User: The target is a LuxR-family regulatory protein from Mycobacteriales: MSTTLNHLLHRPHAPRPRITAATAALQAPVARPALIRPTLSAREIEVLLRWLHCDSKSAVAADMYLSLGTVNTHLARIRAKYAQVGRAAPTKAALVARAVQDGLISIDEL
The starting design is an antibody Fv: VH: QVQLVQSGAEVKKPGASVKVSCKAFGYTFTSSIIHWVRQAPGQGLEWVGWIRPSTGDTGYAQKFQGRVTMTRDTSISTAYMELSRLRSDDTAVYYCARFDGSMPPSAIWGQGTMVTVSS VL: DIQMTQSPSSVSASVGDRVTIACRASESVGEVLNWYQQRPGKAPQLLIYAASNLQSGVPSRFSGSGSGTDFTLTINSLQPEDFATYYCQQGFSDPITFGGGTKLEIK

Co-folded model of the target and the binder:
Amino acid sequence: MSTTLNHLLHRPHAPRPRITAATAALQAPVARPALIRPTLSAREIEVLLRWLHCDSKSAVAADMYLSLGTVNTHLARIRAKYAQVGRAAPTKAALVARAVQDGLISIDEL
Amino acid sequence: QVQLVQSGAEVKKPGASVKVSCKAFGYTFTSSIIHWVRQAPGQGLEWVGWIRPSTGDTGYAQKFQGRVTMTRDTSISTAYMELSRLRSDDTAVYYCARFDGSMPPSAIWGQGTMVTVSS
Amino acid sequence: DIQMTQSPSSVSASVGDRVTIACRASESVGEVLNWYQQRPGKAPQLLIYAASNLQSGVPSRFSGSGSGTDFTLTINSLQPEDFATYYCQQGFSDPITFGGGTKLEIK
């Protein structure tokens, strides 16, 4: 087989072909690894959800009767916890993705 | 109008389990976290854990980890707390409470459920 | 865990008095500190949230102050209905923790 197959597919066929026509093995679908969810506190979840629905951290602070410093502390903890499980979320867009993946919000709510 | 109504008092022997219910009225049950807090006779308040009804996620105090299970049934707006392997020092009033994270205009507590554990 | 220490554990006071109750956290909780009133045989009722904000329906004689580790609840001009036990509670970190309570008794 020529190089033409070198871009084929992680798919199913790490195959090896040769002279013998092997029956293509019927492969069971590969299960995707479950995403590891960080252990967020009740307060961290509330700050996260409010942050995802606000245009600024100042709006979160005002809405939750918190200082901006307290909002930043909780967001930093949330990001650290996601990083600890291998799902770092350094931007707000990444946090949105994590929250949707984890079922904390649906994309339609944004 | 917003209220949390808990199941009635329970008397249990050591080693048994108890399951306390907390039914929500007057608000969207899935919009707020439900916390469980207990109070032994003549003592202060002790946090047991929380459940988020929308997802079923929980967080438990370390003291109760492995003995407490919090669940909910969103179709009947009801949260549950089950405590297993009861000991005499689990005798307490168990409260469910809605602590709104941003603005607690509805920091609402259930009436409490007395659980007595005695030989 | 963040430990919450209330003082005094009890206080005797007369109607009309001013009473101050202290709450100290073992580490900073920012302003995420609530105060509850509990009358005998009743569930706790929220008085103050986020250190200084009065819950709707709570009389203006109640006030809260502080941030970080040191907080106070002040009751100006005590009324007969104010004789109860008061708890502070931090919500900054799990586990949520309460102070040991302050029993306010009529003199």
How does it sit?

Advisor: All structures and binding outcomes here are computed, not measured. HC and LC mark the antibody's heavy and light chains, each numbered sequentially; unprefixed residues are the target's.

HC Ile33 and HC Trp50 rest against the helix carrying Ala42, while HC Arg52 and HC Asp57 form salt bridges with Glu46 and Arg37. Both chains gather around loop residue Tyr65. LC Glu31 hydrogen-bonds to Ser67 and Thr70, and LC Phe92 lies along Thr70, His74 and Arg77.

User: Does LC Gly91Leu tend to improve or spoil binding?

Advisor: It tends to improve predicted binding, and this candidate becomes the parent sequence. Either residue in this CDR-L3 position only grazes Arg43. Elsewhere, HC Met103 gains a backbone hydrogen bond with Asp63 and LC Ser93 loses its bond to Arg77, so the benefit may be indirect.

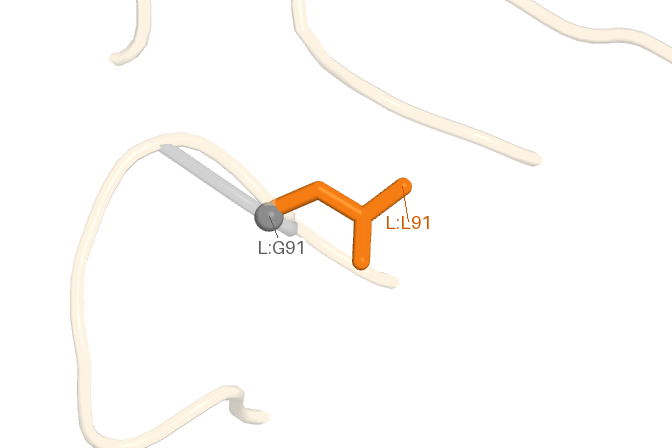
LC Gly91Leu, old side chain gray and new orange; target residues, blue in close-ups, are too distant to appear. Only one of the repeated predictions is pictured each time, with dashes for its possible hydrogen bonds; the text goes by what most predictions agree on, which may be fewer bonds.

User: Explain what HC Arg52Ile does to binding.

Advisor: It greatly impairs predicted binding. In the current parent, this CDR-H2 arginine touches Ile45 and hydrogen-bonds to the Leu104 backbone. Isoleucine keeps the first contact, but its side chain cannot donate that bond, which probably explains the drop.

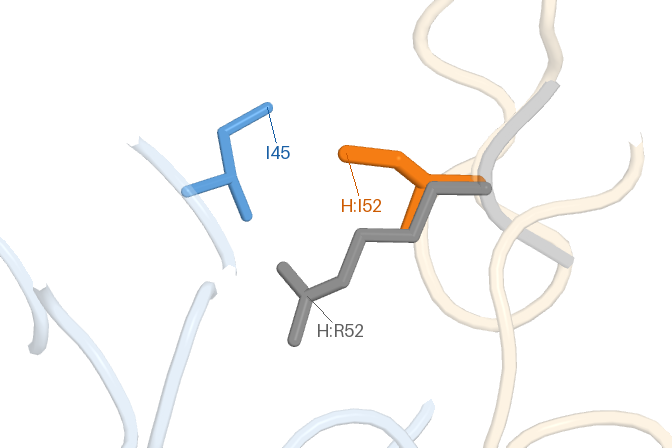
HC Arg52Ile beside Ile45, with the old binder overlaid on the new pose.

User: True or false: HC His35Ile makes the antibody a weaker binder.

Advisor: True, it is predicted to become much weaker. The CDR-H1 histidine only brushes Ala42, yet with isoleucine the antibody cannot be placed reliably. Histidine may support the shape of the binding site.

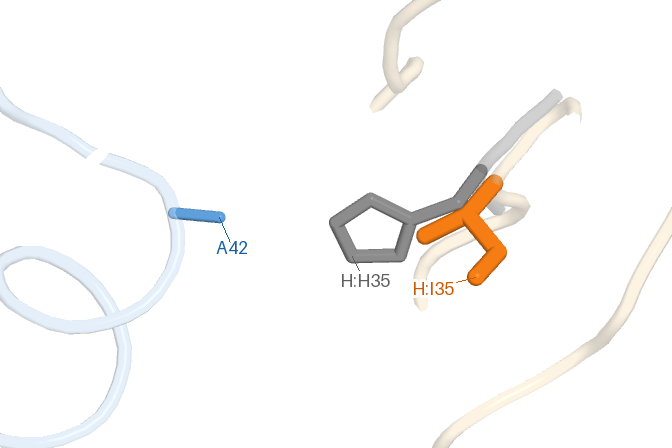
HC His35Ile near Ala42, overlaid on the parent's pose.

User: True or false: LC Val32Ala would cost some binding.

Advisor: True, much of the predicted binding is lost. This CDR-L1 valine lightly touches Arg43, Leu66 and Thr70. The alanine candidate has no dependable pose; removing two methyl groups may leave a gap.

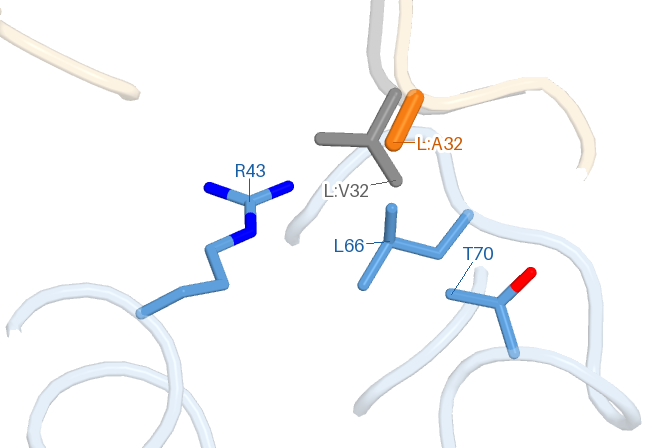
LC Val32Ala with Arg43, Leu66 and Thr70, overlaid on the parent's pose.

User: Is binding better after HC Thr55Ile, or not?

Advisor: Not better; the prediction is about unchanged, so the parent sequence stays. In CDR-H2, threonine skims Gly103, whereas isoleucine presses against it and Arg37. However, the HC Arg52 bond to Leu104 and the HC Asp57 salt bridge disappear, perhaps cancelling the gain.

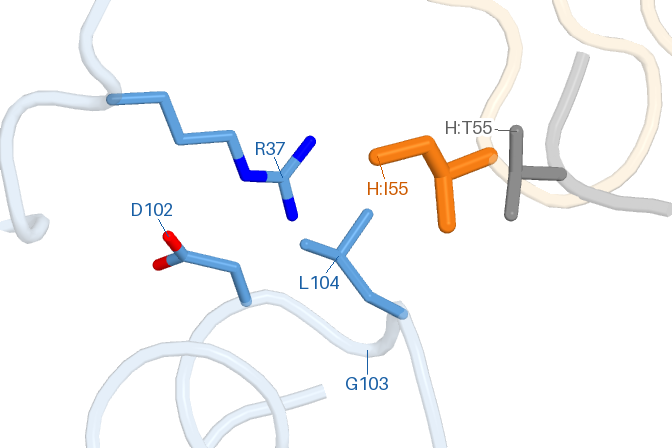
HC Thr55Ile with Arg37, Asp102, Gly103 and Leu104.

User: Does LC Tyr49Trp tend to improve or spoil binding?

Advisor: It spoils predicted binding badly. Both rings at this framework position meet Tyr65, but HC Met103 loses its packing against Asp63. The larger indole may disturb the neighbouring loop.

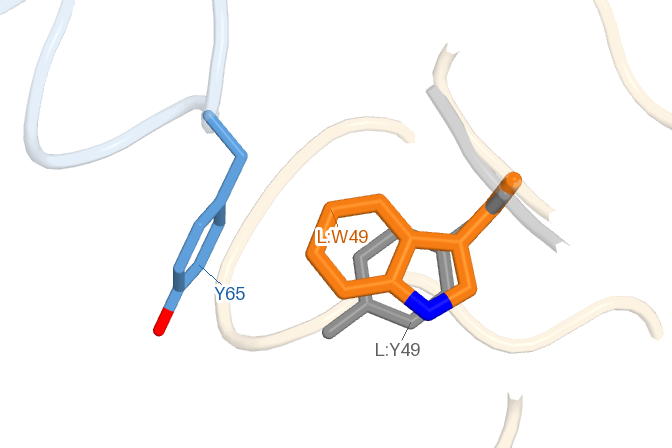
LC Tyr49Trp beside Tyr65.

User: Explain what LC Phe92Gln does to binding.

Advisor: It severely impairs computed binding. The CDR-L3 phenylalanine lies against His74 and Arg77, its backbone hydrogen-bonded to His74. Glutamine yields no trustworthy placement, suggesting that a flexible polar chain cannot replace a broad ring on this helix.

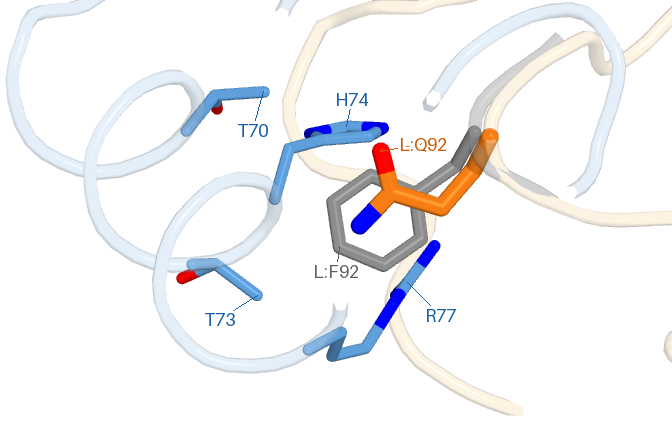
LC Phe92Gln with Thr70, Thr73, His74 and Arg77.

User: True or false: LC Glu31Asn makes it a weaker binder.

Advisor: True, it is modelled as weaker. The CDR-L1 glutamate contacts Leu66 and Ser67 and hydrogen-bonds to Thr70 and the Ser67 backbone. Asparagine bonds to the Tyr65 backbone instead; shorter and uncharged, it seems unable to sustain the original network.

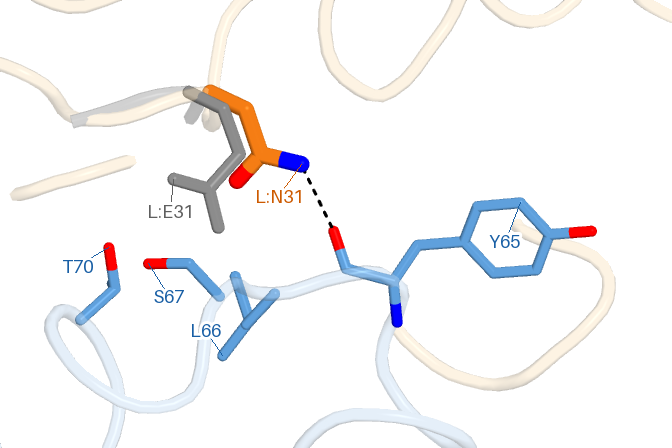
LC Glu31Asn with Tyr65, Leu66, Ser67 and Thr70.

User: True or false: HC Ile33Phe would cost some binding.

Advisor: False; it gains predicted binding and joins the parent sequence. Isoleucine in this CDR-H1 position contacts Ala42 alone, while phenylalanine also reaches Ile45 and Glu46. Covering more of the helix likely helps.

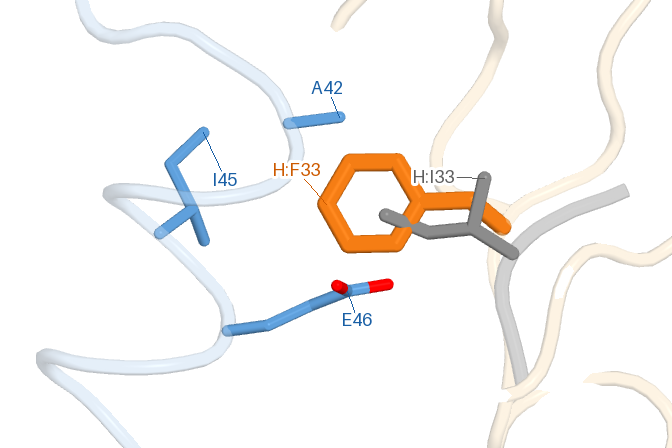
HC Ile33Phe with Ala42, Ile45 and Glu46.

User: Is binding better after LC Gly30Ile, or not?

Advisor: No, it is predicted to be worse. Glycine scarcely reaches Thr70, and isoleucine settles against Thr70 and Thr73. But its CDR-L1 neighbour, LC Glu31, loses packing with Leu66 and Ser67, so the bulk may displace more useful contacts. HC Asp100 also approaches the like-charged Glu46.

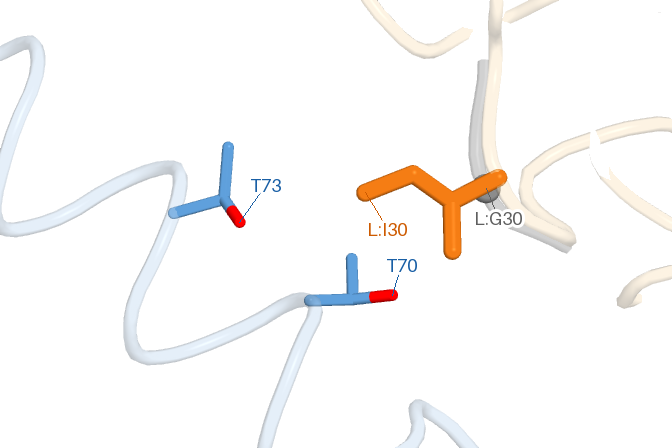
LC Gly30Ile with Thr70 and Thr73.

User: Does HC Gly101Glu tend to improve or spoil binding?

Advisor: It tends to spoil computed binding. The CDR-H3 glycine sits just within reach of Arg43, Asp63, Met64 and Tyr65. Glutamate rests against Arg43, which looks favorable, so the contacts do not explain the decline.

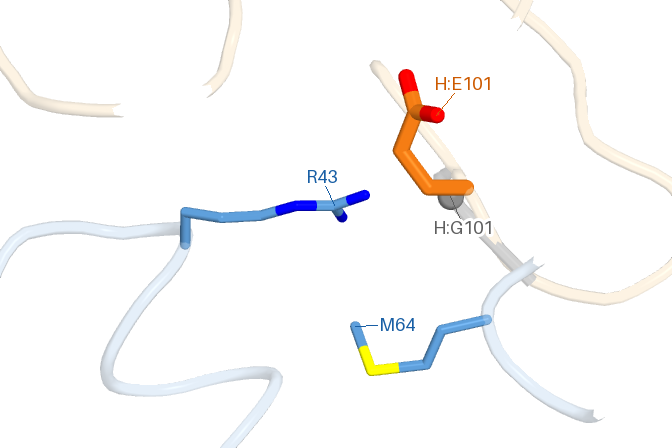
HC Gly101Glu with Arg43 and Met64.

User: Explain what HC Phe33Val does to binding.

Advisor: It sharply impairs predicted binding. Where phenylalanine spans Ala42, Ile45 and Glu46, valine merely grazes Ala42, and HC Arg52 loses its bond to Leu104. Valine appears too small to cover this helix.

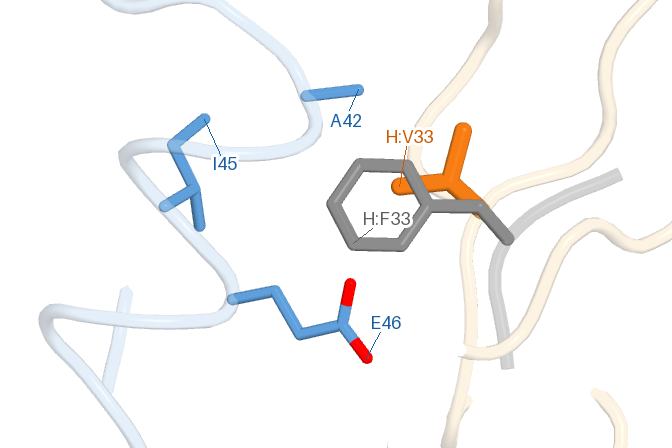
HC Phe33Val with Ala42, Ile45 and Glu46.

User: True or false: LC Ser93Val makes it a weaker binder.

Advisor: False; predicted binding barely shifts, and serine stays. Both residues only skim Ser41 and Arg77 from CDR-L3, so this side chain seems to contribute little.

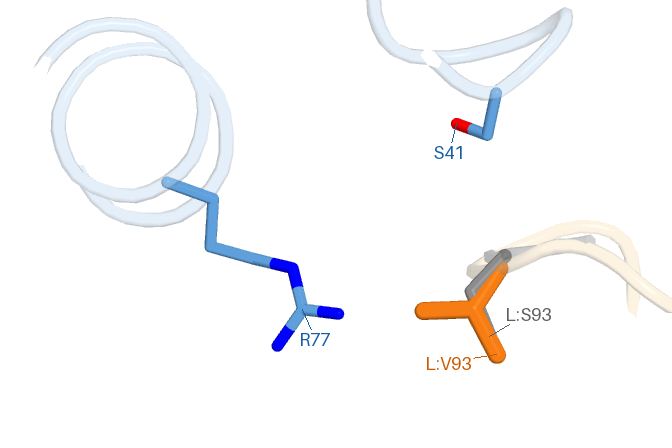
LC Ser93Val with Ser41 and Arg77.

User: True or false: HC Trp50Tyr would cost some binding.

Advisor: True, and the expected loss is large. The CDR-H2 tryptophan covers Ala42 and Ile45, while tyrosine retains only Ala42. A single ring is probably too small for this hydrophobic patch.

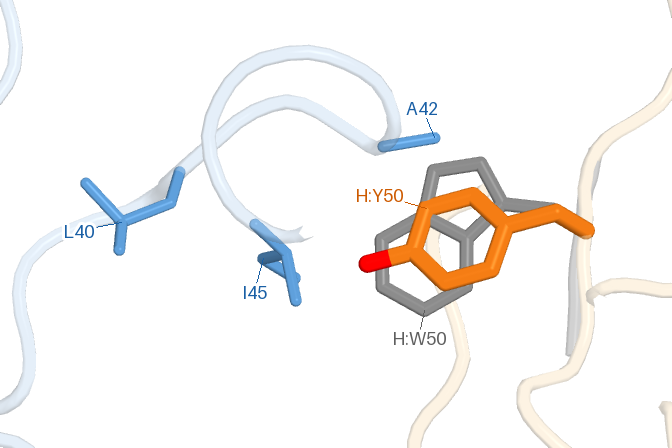
HC Trp50Tyr with Leu40, Ala42 and Ile45.

User: Is binding better after HC Pro104Trp, or not?

Advisor: Not better; it is computed to be much the same, and proline stays. The CDR-H3 proline brushes Tyr65, and tryptophan finds no consistent target contact, so its bulk apparently goes unused.

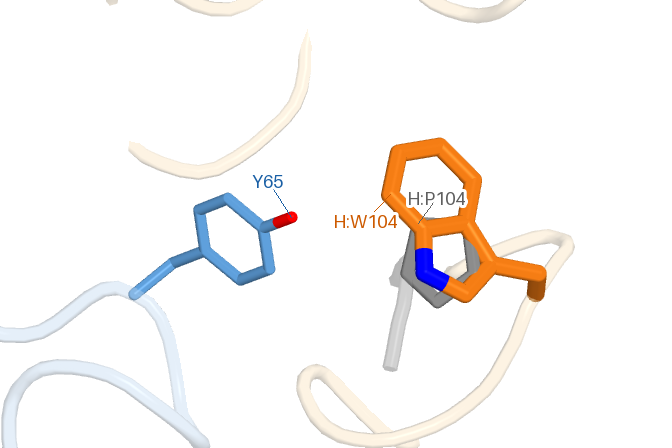
HC Pro104Trp near Tyr65.

User: Does HC Ser102Thr tend to improve or spoil binding?

Advisor: It improves predicted binding, and the mutation is carried forward. Threonine keeps serine's contact with Met64 and adds Arg50. Along CDR-H3, the HC Gly101 backbone now hydrogen-bonds to Glu46 and HC Pro104 leans on Tyr65. The extra methyl may seat the loop better, outweighing a lost LC Glu31 bond to Ser67 and the approach of HC Asp100 to Glu46.

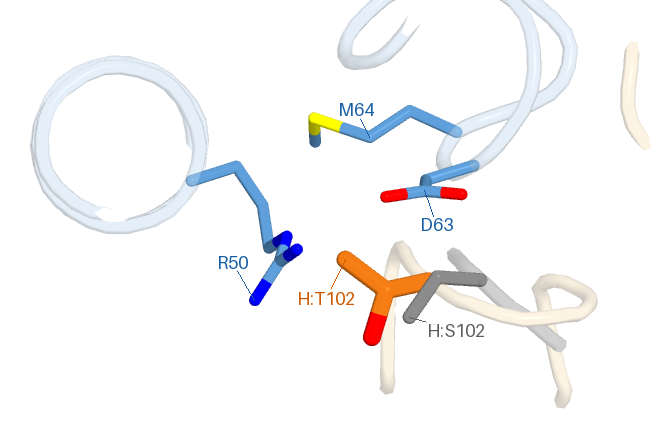
HC Ser102Thr with Arg50, Asp63 and Met64.

User: Explain what HC Met103Tyr does to binding.

Advisor: It leaves modelled binding essentially unchanged and is not kept. Both CDR-H3 residues touch Asp63 and form a backbone-to-backbone hydrogen bond with it, which may explain the tolerance. LC Phe92 gains contact with Thr73, while HC Thr102 loses Arg50.

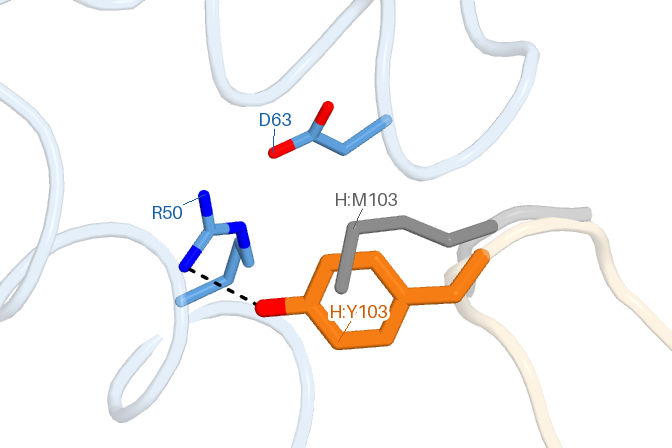
HC Met103Tyr with Arg50 and Asp63.

User: True or false: LC Glu31Leu makes it a weaker binder.

Advisor: True, it is predicted to be far weaker, and no reliable pose emerges. Leucine's side chain cannot accept glutamate's hydrogen bonds from Thr70 and the Ser67 backbone. Together with asparagine's result, this suggests that both reach and polar chemistry matter.

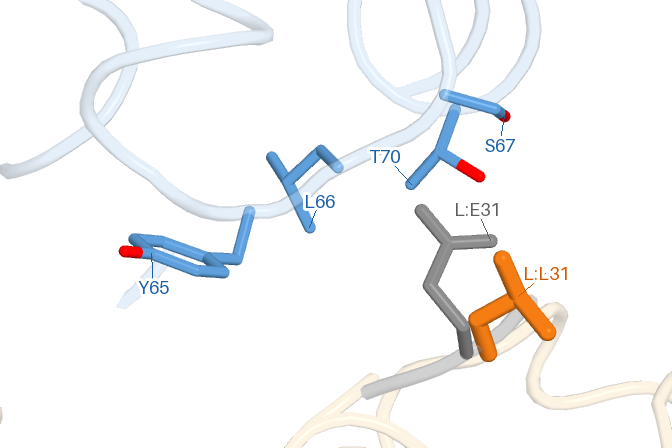
LC Glu31Leu with Tyr65, Leu66, Ser67 and Thr70, overlaid on the parent's pose.

User: Which candidate is best overall?

Advisor: The one carrying HC Ile33Phe/HC Ser102Thr/LC Gly91Leu, which has a confidently modelled interface and is predicted to bind far better than the start: VH: QVQLVQSGAEVKKPGASVKVSCKAFGYTFTSSFIHWVRQAPGQGLEWVGWIRPSTGDTGYAQKFQGRVTMTRDTSISTAYMELSRLRSDDTAVYYCARFDGTMPPSAIWGQGTMVTVSS VL: DIQMTQSPSSVSASVGDRVTIACRASESVGEVLNWYQQRPGKAPQLLIYAASNLQSGVPSRFSGSGSGTDFTLTINSLQPEDFATYYCQQLFSDPITFGGGTKLEIK

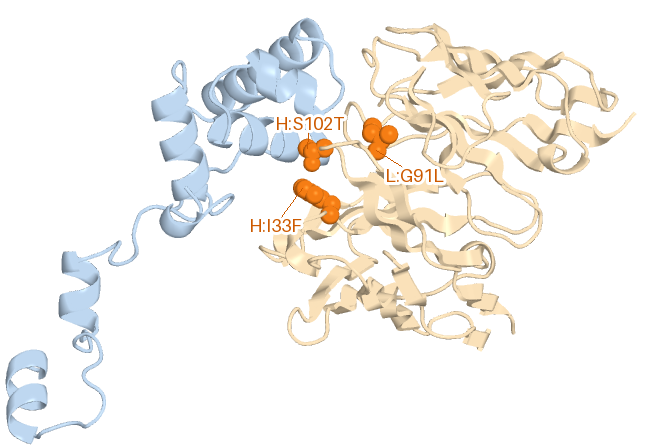
The final complex, target pale blue and binder pale orange, with side chains that differ from the start as orange spheres.

User: What does this target want from a binder?

Advisor: The predictions favor large aromatics against the Ala42 and Ile45 patch, namely HC Phe33 and HC Trp50, with LC Phe92 against His74 and LC Tyr49 beside Tyr65. They favor long, charged hydrogen-bonding side chains at HC Arg52 and LC Glu31, threonine at HC 102 by Arg50 and Met64, and leucine at LC 91. HC His35 and LC Val32 are worth preserving despite their faint contacts.

HC 55, HC 103, HC 104 and LC 93 each tolerate the one replacement tried. The predictions disfavor shrinking the aromatics on the helices, replacing the polar anchors with hydrophobic residues, enlarging LC Tyr49 to tryptophan, and putting isoleucine at LC Gly30 or glutamate at HC Gly101, even though those last two add direct contact.